A tryptophan on a β-strand of the target, a DUF2314 domain-containing protein from an unclassified Caudoviricetes phage, marks the site addressed here by a nanobody. Every structure is modeled, so each effect on binding should be read as a prediction.

Target sequence: MLRQKISFINGEEMNRLHPATFEIPSENFRRNVPDGAYVKVGLKKEGEMSERFWAKVTKSRVVDGNIRYEAEVSNDLVFYNYKFGDKIGFGPENVLGYTEN

Starting nanobody: QVQLVESGGGLVQAGGSLRLSCAASGSISNIFAMGWYRQAPGKQREVVATSFSGRITYYADSVKGRFTISRDNDKNTVDLQMNNLKPEDTADYYCRALIEPSAVKLKDYWGQGTQVTVSS

Backbone model:
Amino acid sequence: MLRQKISFINGEEMNRLHPATFEIPSENFRRNVPDGAYVKVGLKKEGEMSERFWAKVTKSRVVDGNIRYEAEVSNDLVFYNYKFGDKIGFGPENVLGYTEN
Amino acid sequence: QVQLVESGGGLVQAGGSLRLSCAASGSISNIFAMGWYRQAPGKQREVVATSFSGRITYYADSVKGRFTISRDNDKNTVDLQMNNLKPEDTADYYCRALIEPSAVKLKDYWGQGTQVTVSS
């Protein structure tokens, strides 16, 4: 594993490891996020604090059978160098929170 | 449960000003975002301005420099100061709030709207 690499938290993995304490949205929701919706994602780096934040999904696509989302960061991050409006990409496994009407 | 109540709409001549206000009441937790949307007759609803947590604001290009959004976290209000109004600003204006009751959930609330009419 490369040290100092920033990656997205894998919520599916975390929920599997910590089912009583690490809650995530349903698989159906995580695979069907509509454009314009806010989802929560998180960044992590070995030896550093993780940071969870809201992002607005702007586009979804399927690449080799896998869903990928493009989104815009919806806050200035404290522990990582990402700012409001920065573009990010992630998959359903990275969706940690959701908007409920 | 949260309720949003708008006020301040009305009729104004082109070049004039109006101030819209929206107050949120009820079981209010962390407010992630509060803002204003508008819908003109026959058009889709569009964002006008949004105040996000951390004092970040977004403005639609059509209103930049003319409109100013402000939020009061103590009163759970968001105001929209609209200056140099144009006939194309005529619309129903809706308050929206995105509120975090938990670490994993946002709840999306809308007001009933207030009409702004700008005459030429």
């Amino acid at each position: 594993m490369l040290r100092q690499k920033i990656s997205f938290i894998n919520g599916e993995e975390m929920n599997r490891l910590h089912p009583a304490t690490f809650e995530i949205p349903s698989e159906n929701f995580r695979r069907n996020v509509p454009d314009g919706a806010y989802v929560k994602v998180g960044l992590k780096k070995e030896g550093e604090m993780s940071e969870r934040f809201w992002a607005k999904v702007t586009k979804s696509r399927v690449v080799d059978g896998n869903i990928r989302y493009e989104a815009e960061v919806s806050n200035d991050l404290v522990f990582y160098n990402y700012k409001f409006g920065d573009k990010i990409g992630f998959g359903p496994e990275n969706v940690l929170g959701y908007t409920e009407n | 449960q949260v309720q949003l109540v708008e006020s301040g709409g009305g009729l104004v001549q082109a070049g004039g000003s109006l101030r819209l206000s929206c107050a949120a009441s009820g079981s209010i937790s962390n407010i992630f975002a509060m803002g204003w949307y508008r819908q003109a007759p026959g058009k889709q609803r569009e964002v006008v301005a949004t105040s996000f947590s951390g004092r970040i604001t977004y403005y639609a290009d059509s209103v930049k420099g003319r409109f100013t959004i402000s939020r009061d976290n103590d009163k759970n209000t968001v105001d929209l100061q609209m200056n140099n109004l144009k006939p194309e600003d005529t619309a129903d204006y809706y308050c929206r709030a995105l509120i975090e009751p938990s670490a994993v959930k946002l709840k999306d609330y809308w007001g009933q709207g207030t009409q702004v009419t700008v005459s030429s």

Numbering is sequential along each chain and follows no antibody scheme. The tryptophan, target W54, shares the site with Y38, K40 and an edge strand running from L96 to E100. The binder's CDR3 pairs with that strand, while CDR1 and CDR2 reach Y38 and the loop residues S74, N75, D76 and F84. All substitutions are in the binder, and each candidate is built on the current lead, initially the starting design.

Carrying F52L+E100D+D108N, the binder is predicted to be severely impaired in binding. No reliable pose emerges. In the lead, binder F52 rests against target Y38 and F84, binder E100 forms a salt bridge with target K40 and a hydrogen bond to W54, and binder D108 pairs through its backbone with target E100. Losing the ring or shortening the glutamate could each be responsible.

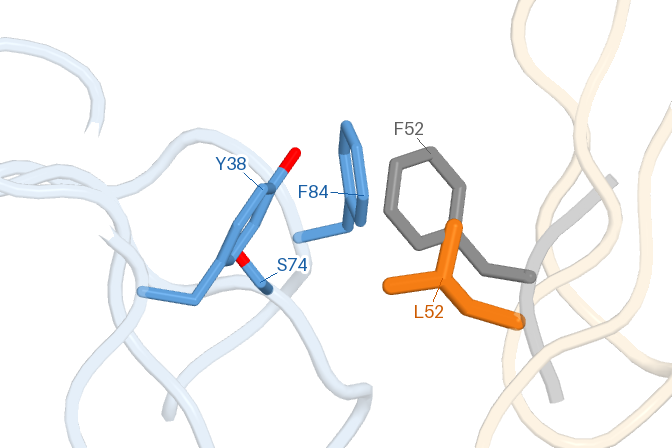
F52L beside target Y38, S74 and F84, with the old side chain gray, the new one orange and target residues blue. Here and below, any dashes link polar atoms that lie close in one sampled model; the text goes by what most predictions agree on, which may be fewer bonds.

Judged against the current lead, F52S+K105S+L106I confers greatly diminished predicted binding. The model cannot place this binder with confidence either. Serines replace both the ring at 52 and the lysine that pairs with target E100. Binder L106 lies against target Y38, W54 and T99, where a β-branched isoleucine may fit differently.

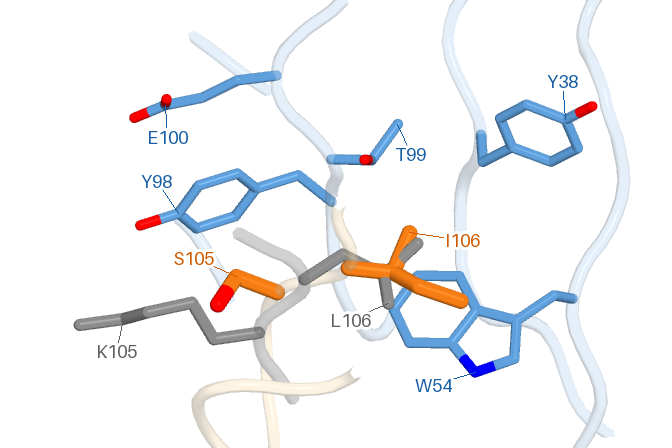
L106I and K105S with target Y38, W54, Y98, T99 and E100.

In the presence of F32S+V104H+K105R, modeled binding appears sharply diminished. The complex has no dependable geometry. Arginine keeps the charge at 105, and binder V104 binds target Y98 through its backbone. The loss of CDR1 F32, which covers target Y38, W54 and S74, is thus a plausible cause, though it is not isolated.

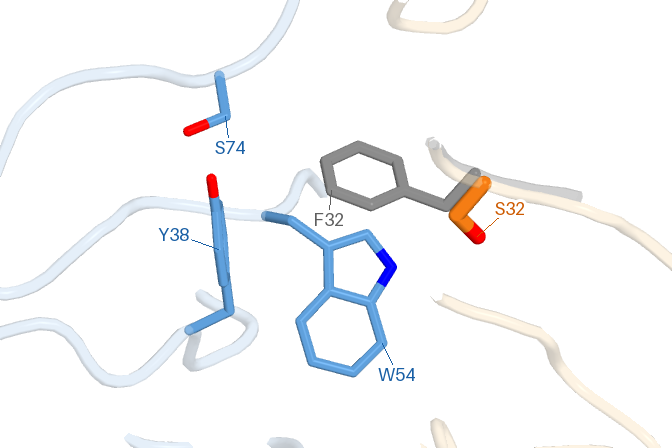
F32S, laid onto the lead's pose, with target Y38, W54 and S74.

With F32V+I56R, the binder is expected to bind far less well. Again no pose is trustworthy. Valine is hydrophobic but lacks the broad face of phenylalanine, and arginine puts a long, charged chain where CDR2 I56 meets target N75, D76 and F84. The nearby acid evidently does not guarantee a benefit from positive charge.

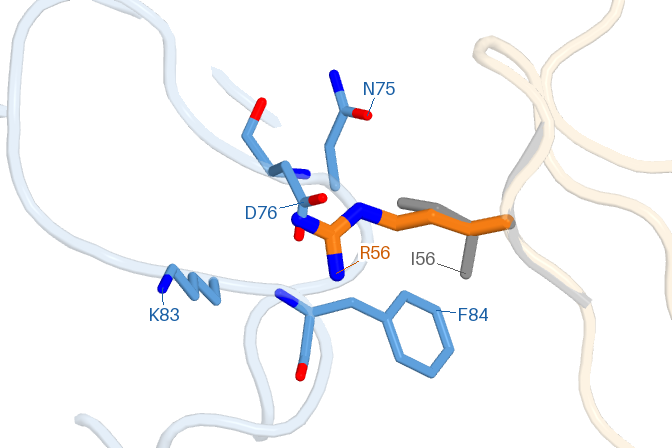
I56R, superposed on the lead's pose, with target N75, D76, K83 and F84.

Relative to the current lead, S53E+A103P confers a large predicted loss of binding. Its placement on the target is unresolved. Binder S53 only grazes target N75, whereas the backbone of binder A103 hydrogen-bonds to target K40. Proline may distort that stretch of CDR3, or glutamate may be unwelcome near target D76.

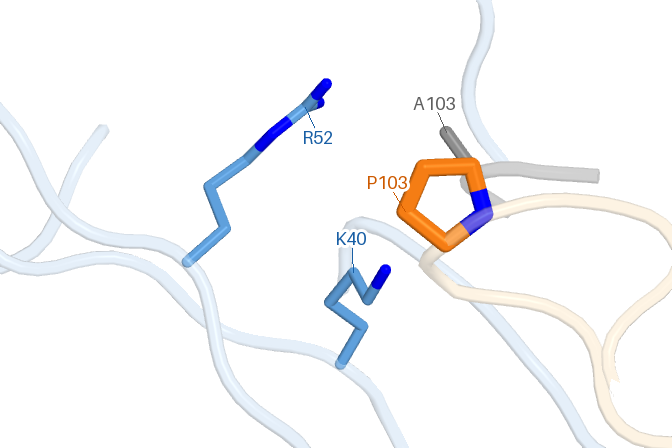
A103P, overlaid on the lead's pose, with target K40 and R52.

In the presence of A33M+F52Y+I56H, predicted binding appears enhanced. Binder Y52 preserves the packing against target Y38 and F84 and adds a hydrogen bond to Y38. Binder H56 gives up the contact with target N75 but hydrogen-bonds to D76 while staying against F84. Position 33 makes no steady contact before or after. Polar rings seem to suit this mixed aromatic and polar patch, and all three substitutions pass into the current lead.

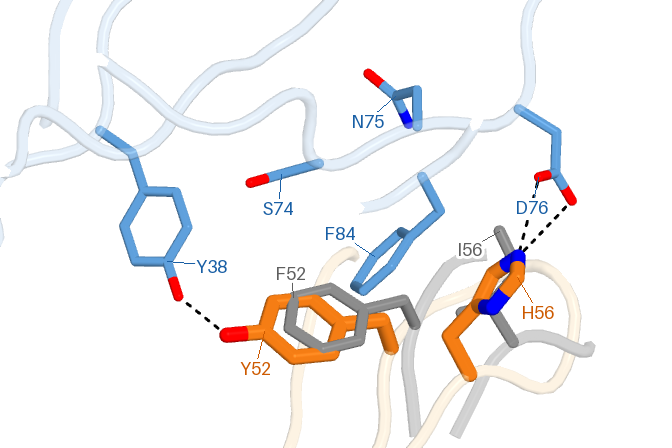
F52Y and I56H with target Y38, S74, N75, D76 and F84.

Carrying Y52F+H56S, the binder is impaired in modeled binding. Phenylalanine packs as tyrosine does but cannot hydrogen-bond to target Y38, and serine touches F84 without engaging D76. Because M33 is still present, the result supports a contribution from the CDR2 hydrogen bonds, without separating them.

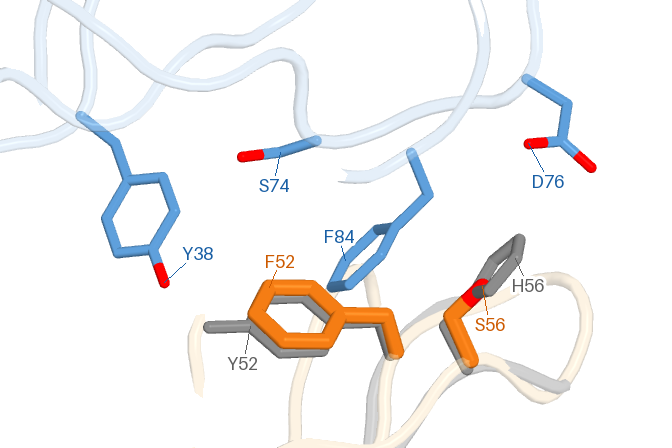
Y52F and H56S with target Y38, S74, D76 and F84.

Judged against the current lead, Y52I+H56Y+V104Q confers diminished computed binding. Binder Y56 maintains the hydrogen bond to target D76, Q104 adds one to the backbone of target L96, and binder R55 gains a salt bridge with D76. Isoleucine at 52 still packs but loses the bond to target Y38, and the gains apparently fail to offset the loss of this tyrosine.

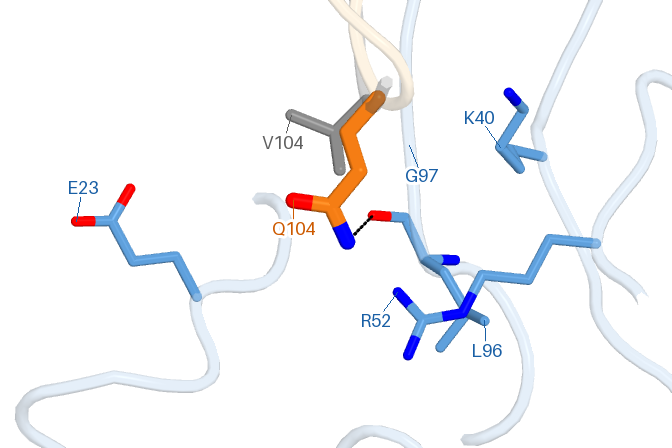
V104Q with target E23, K40, R52, L96 and G97.

In the presence of A103N+L106Y, predicted binding appears greatly diminished. Binder N103 loses the backbone bond to target K40. Y106 moves off target Y38 and T99 toward K40 and G97, keeping W54 but losing the backbone pairing with target Y98 and E100. Binder L98 picks up target T99, but binder K105 loses its salt bridge and binder E100 no longer packs against W54. Tyrosine is probably too bulky for the leucine's place.

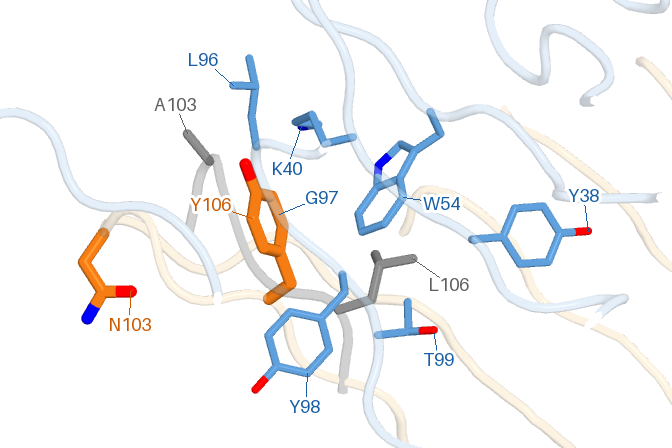
L106Y and A103N with target Y38, K40, W54 and the strand from L96 to T99.

Carrying E100W+D108E, the binder is predicted to be heavily impaired. No credible complex is obtained. Tryptophan removes the carboxylate that serves target K40 and W54 and adds considerable bulk. This seems a likelier cause than the conservative change at 108, where the contact is through the backbone.

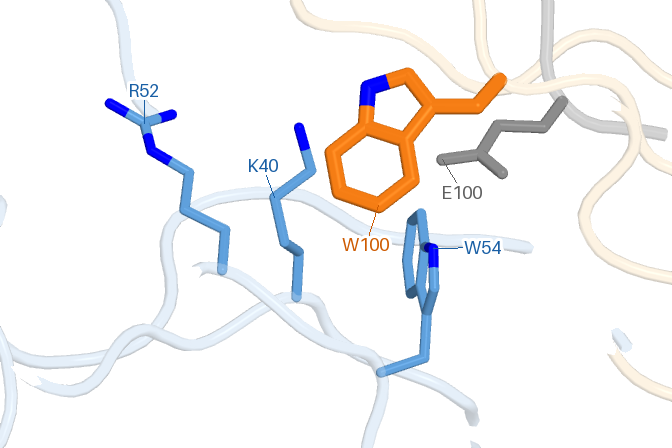
E100W with target K40, R52 and W54.

Compared with the current lead, Y52L+S53G+A103R confers weaker predicted binding. Binder L52 keeps target F84 but loses Y38 altogether, and G53 drops a marginal contact with N75. Binder R103 retains the backbone bond to target K40 but brings positive charge close to target R52. Both lost packing and repulsion may contribute.

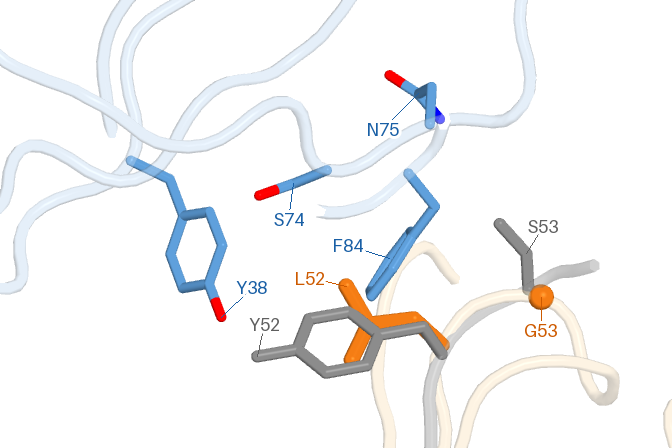
Y52L and S53G with target Y38, S74, N75 and F84.

With H56I+V104T, modeled binding appears strongly diminished. Binder I56 retains target F84 but loses D76, while T104 keeps the backbone pairing with target Y98. The lost hydrogen bond fits the direction of the change, but the contacts do not fully explain its size.

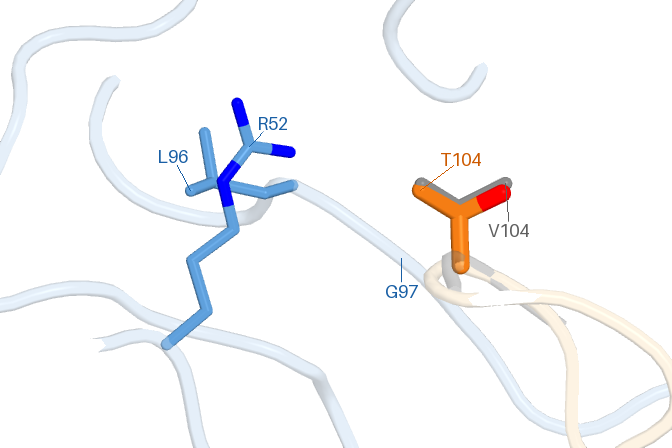
V104T with target R52, L96 and G97.

Carrying P101V+A103E, the binder is improved in predicted binding. Neither proline nor valine at 101 makes steady contact, and E103 keeps alanine's backbone bond to target K40, so direct contacts at these positions do not explain the gain. An acid may suit the basic surroundings of target K40 and R52, or removing proline may relax the loop. Both substitutions join the current lead.

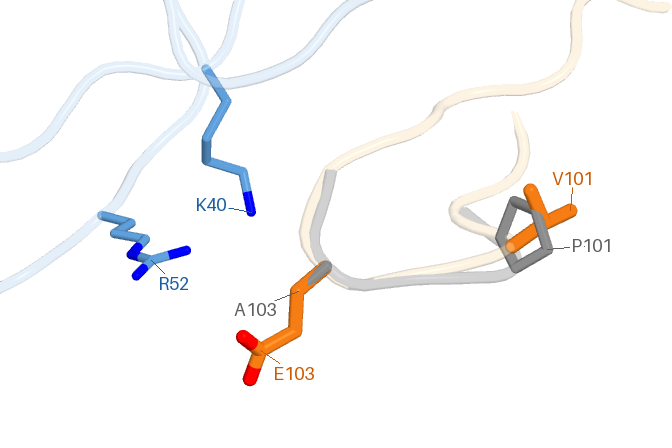
A103E and P101V with target K40 and R52.

Judged against the current lead, V104I+K105D confers much poorer computed binding. Binder I104 stays paired with target Y98 but loses the packing on L96 that valine makes in this lead. D105 replaces the salt bridge to target E100 with a like-charge approach and leaves Y98. Binder E100 also loses its salt bridge to target K40 and its packing on W54, suggesting that the charge reversal unsettles more of CDR3.

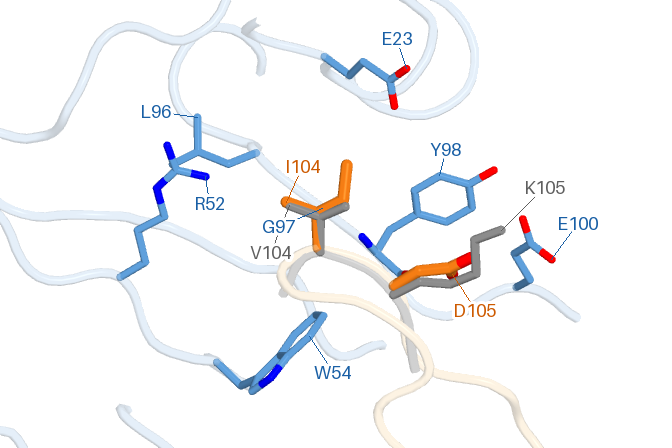
V104I and K105D with target E23, R52, W54, L96, G97, Y98 and E100.

In the presence of V104F+D108G, predicted binding appears enhanced. Binder F104 keeps the backbone pairing and extends its packing from target L96 to K40 and R52, whose long side chains can lie against an aromatic face. Binder E103 now forms a salt bridge with target R52. G108 gives up packing on target T99 but still pairs with target E100. The ring is the likelier source of the gain, and both substitutions are carried forward.

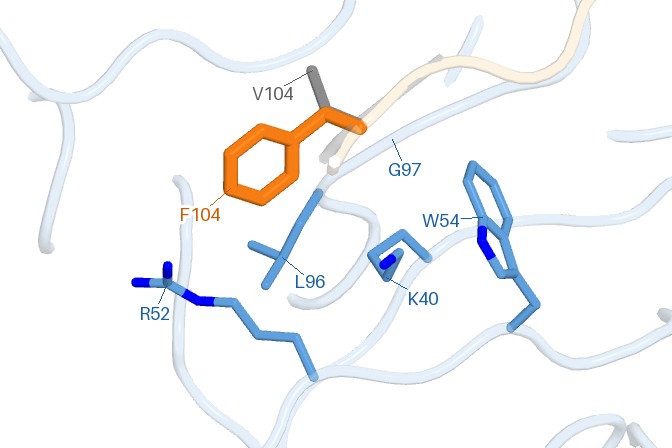
V104F with target K40, R52, W54, L96 and G97.

Carrying Y52D+R96I, the binder is expected to be severely impaired. Binder D52 loses target Y38 and only brushes S74 and F84, and binder I96, at the base of CDR3, lacks the arginine's hydrogen bond to target N101. The pose shifts, separating binder F32 from target S74, breaking the bond from binder H56 to target D76, and ending the packing of binder E100 on W54. Either substitution could initiate this movement.

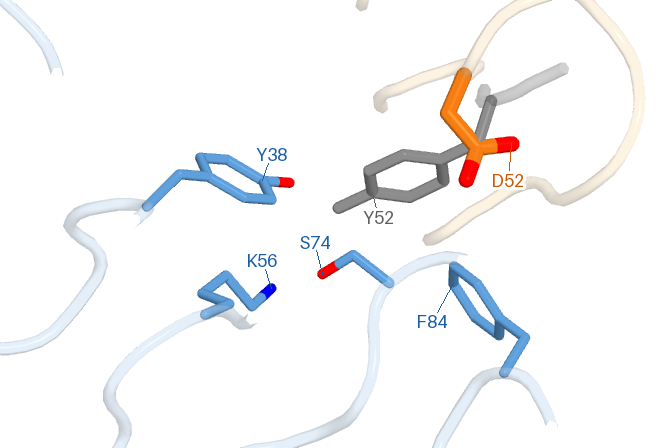
Y52D with target Y38, K56, S74 and F84.

The best design overall carries A33M+F52Y+I56H+P101V+A103E+V104F+D108G. It is predicted to bind far better than the starting nanobody, and its interface is modeled with confidence.

Final sequence: QVQLVESGGGLVQAGGSLRLSCAASGSISNIFMMGWYRQAPGKQREVVATSYSGRHTYYADSVKGRFTISRDNDKNTVDLQMNNLKPEDTADYYCRALIEVSEFKLKGYWGQGTQVTVSS

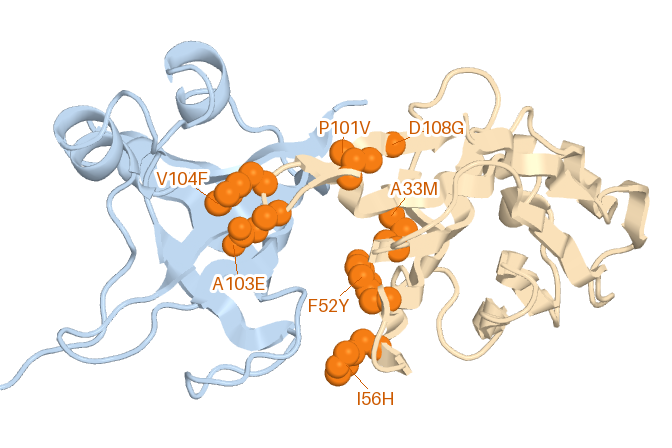
The whole final complex, with the target pale blue, the binder pale orange and side chains that differ from the start as orange spheres.

For this target, the predictions favor a CDR3 whose backbone at 104, 106 and 108 pairs with target Y98 and E100, with leucine at 106 and phenylalanine at 32 against target Y38 and W54. They favor complementary charges: binder glutamates at 100 and 103 facing target K40 and R52, and lysine at 105 facing target E100. Binder 104 is best served by an aromatic ring across target K40, R52 and L96. In CDR2, the preferred residues both pack and hydrogen-bond, with tyrosine at 52 for target Y38 and F84, and histidine at 56 for D76 and F84. Binder R96 and L98 complete the interface at target N101 and Y38.

The predictions disfavor small or aliphatic replacements at binder 32 and 52, large rings at 100 and 106, proline or positive charge at 103, and negative charge at 105. Since every candidate combines substitutions, each of these preferences remains an inference.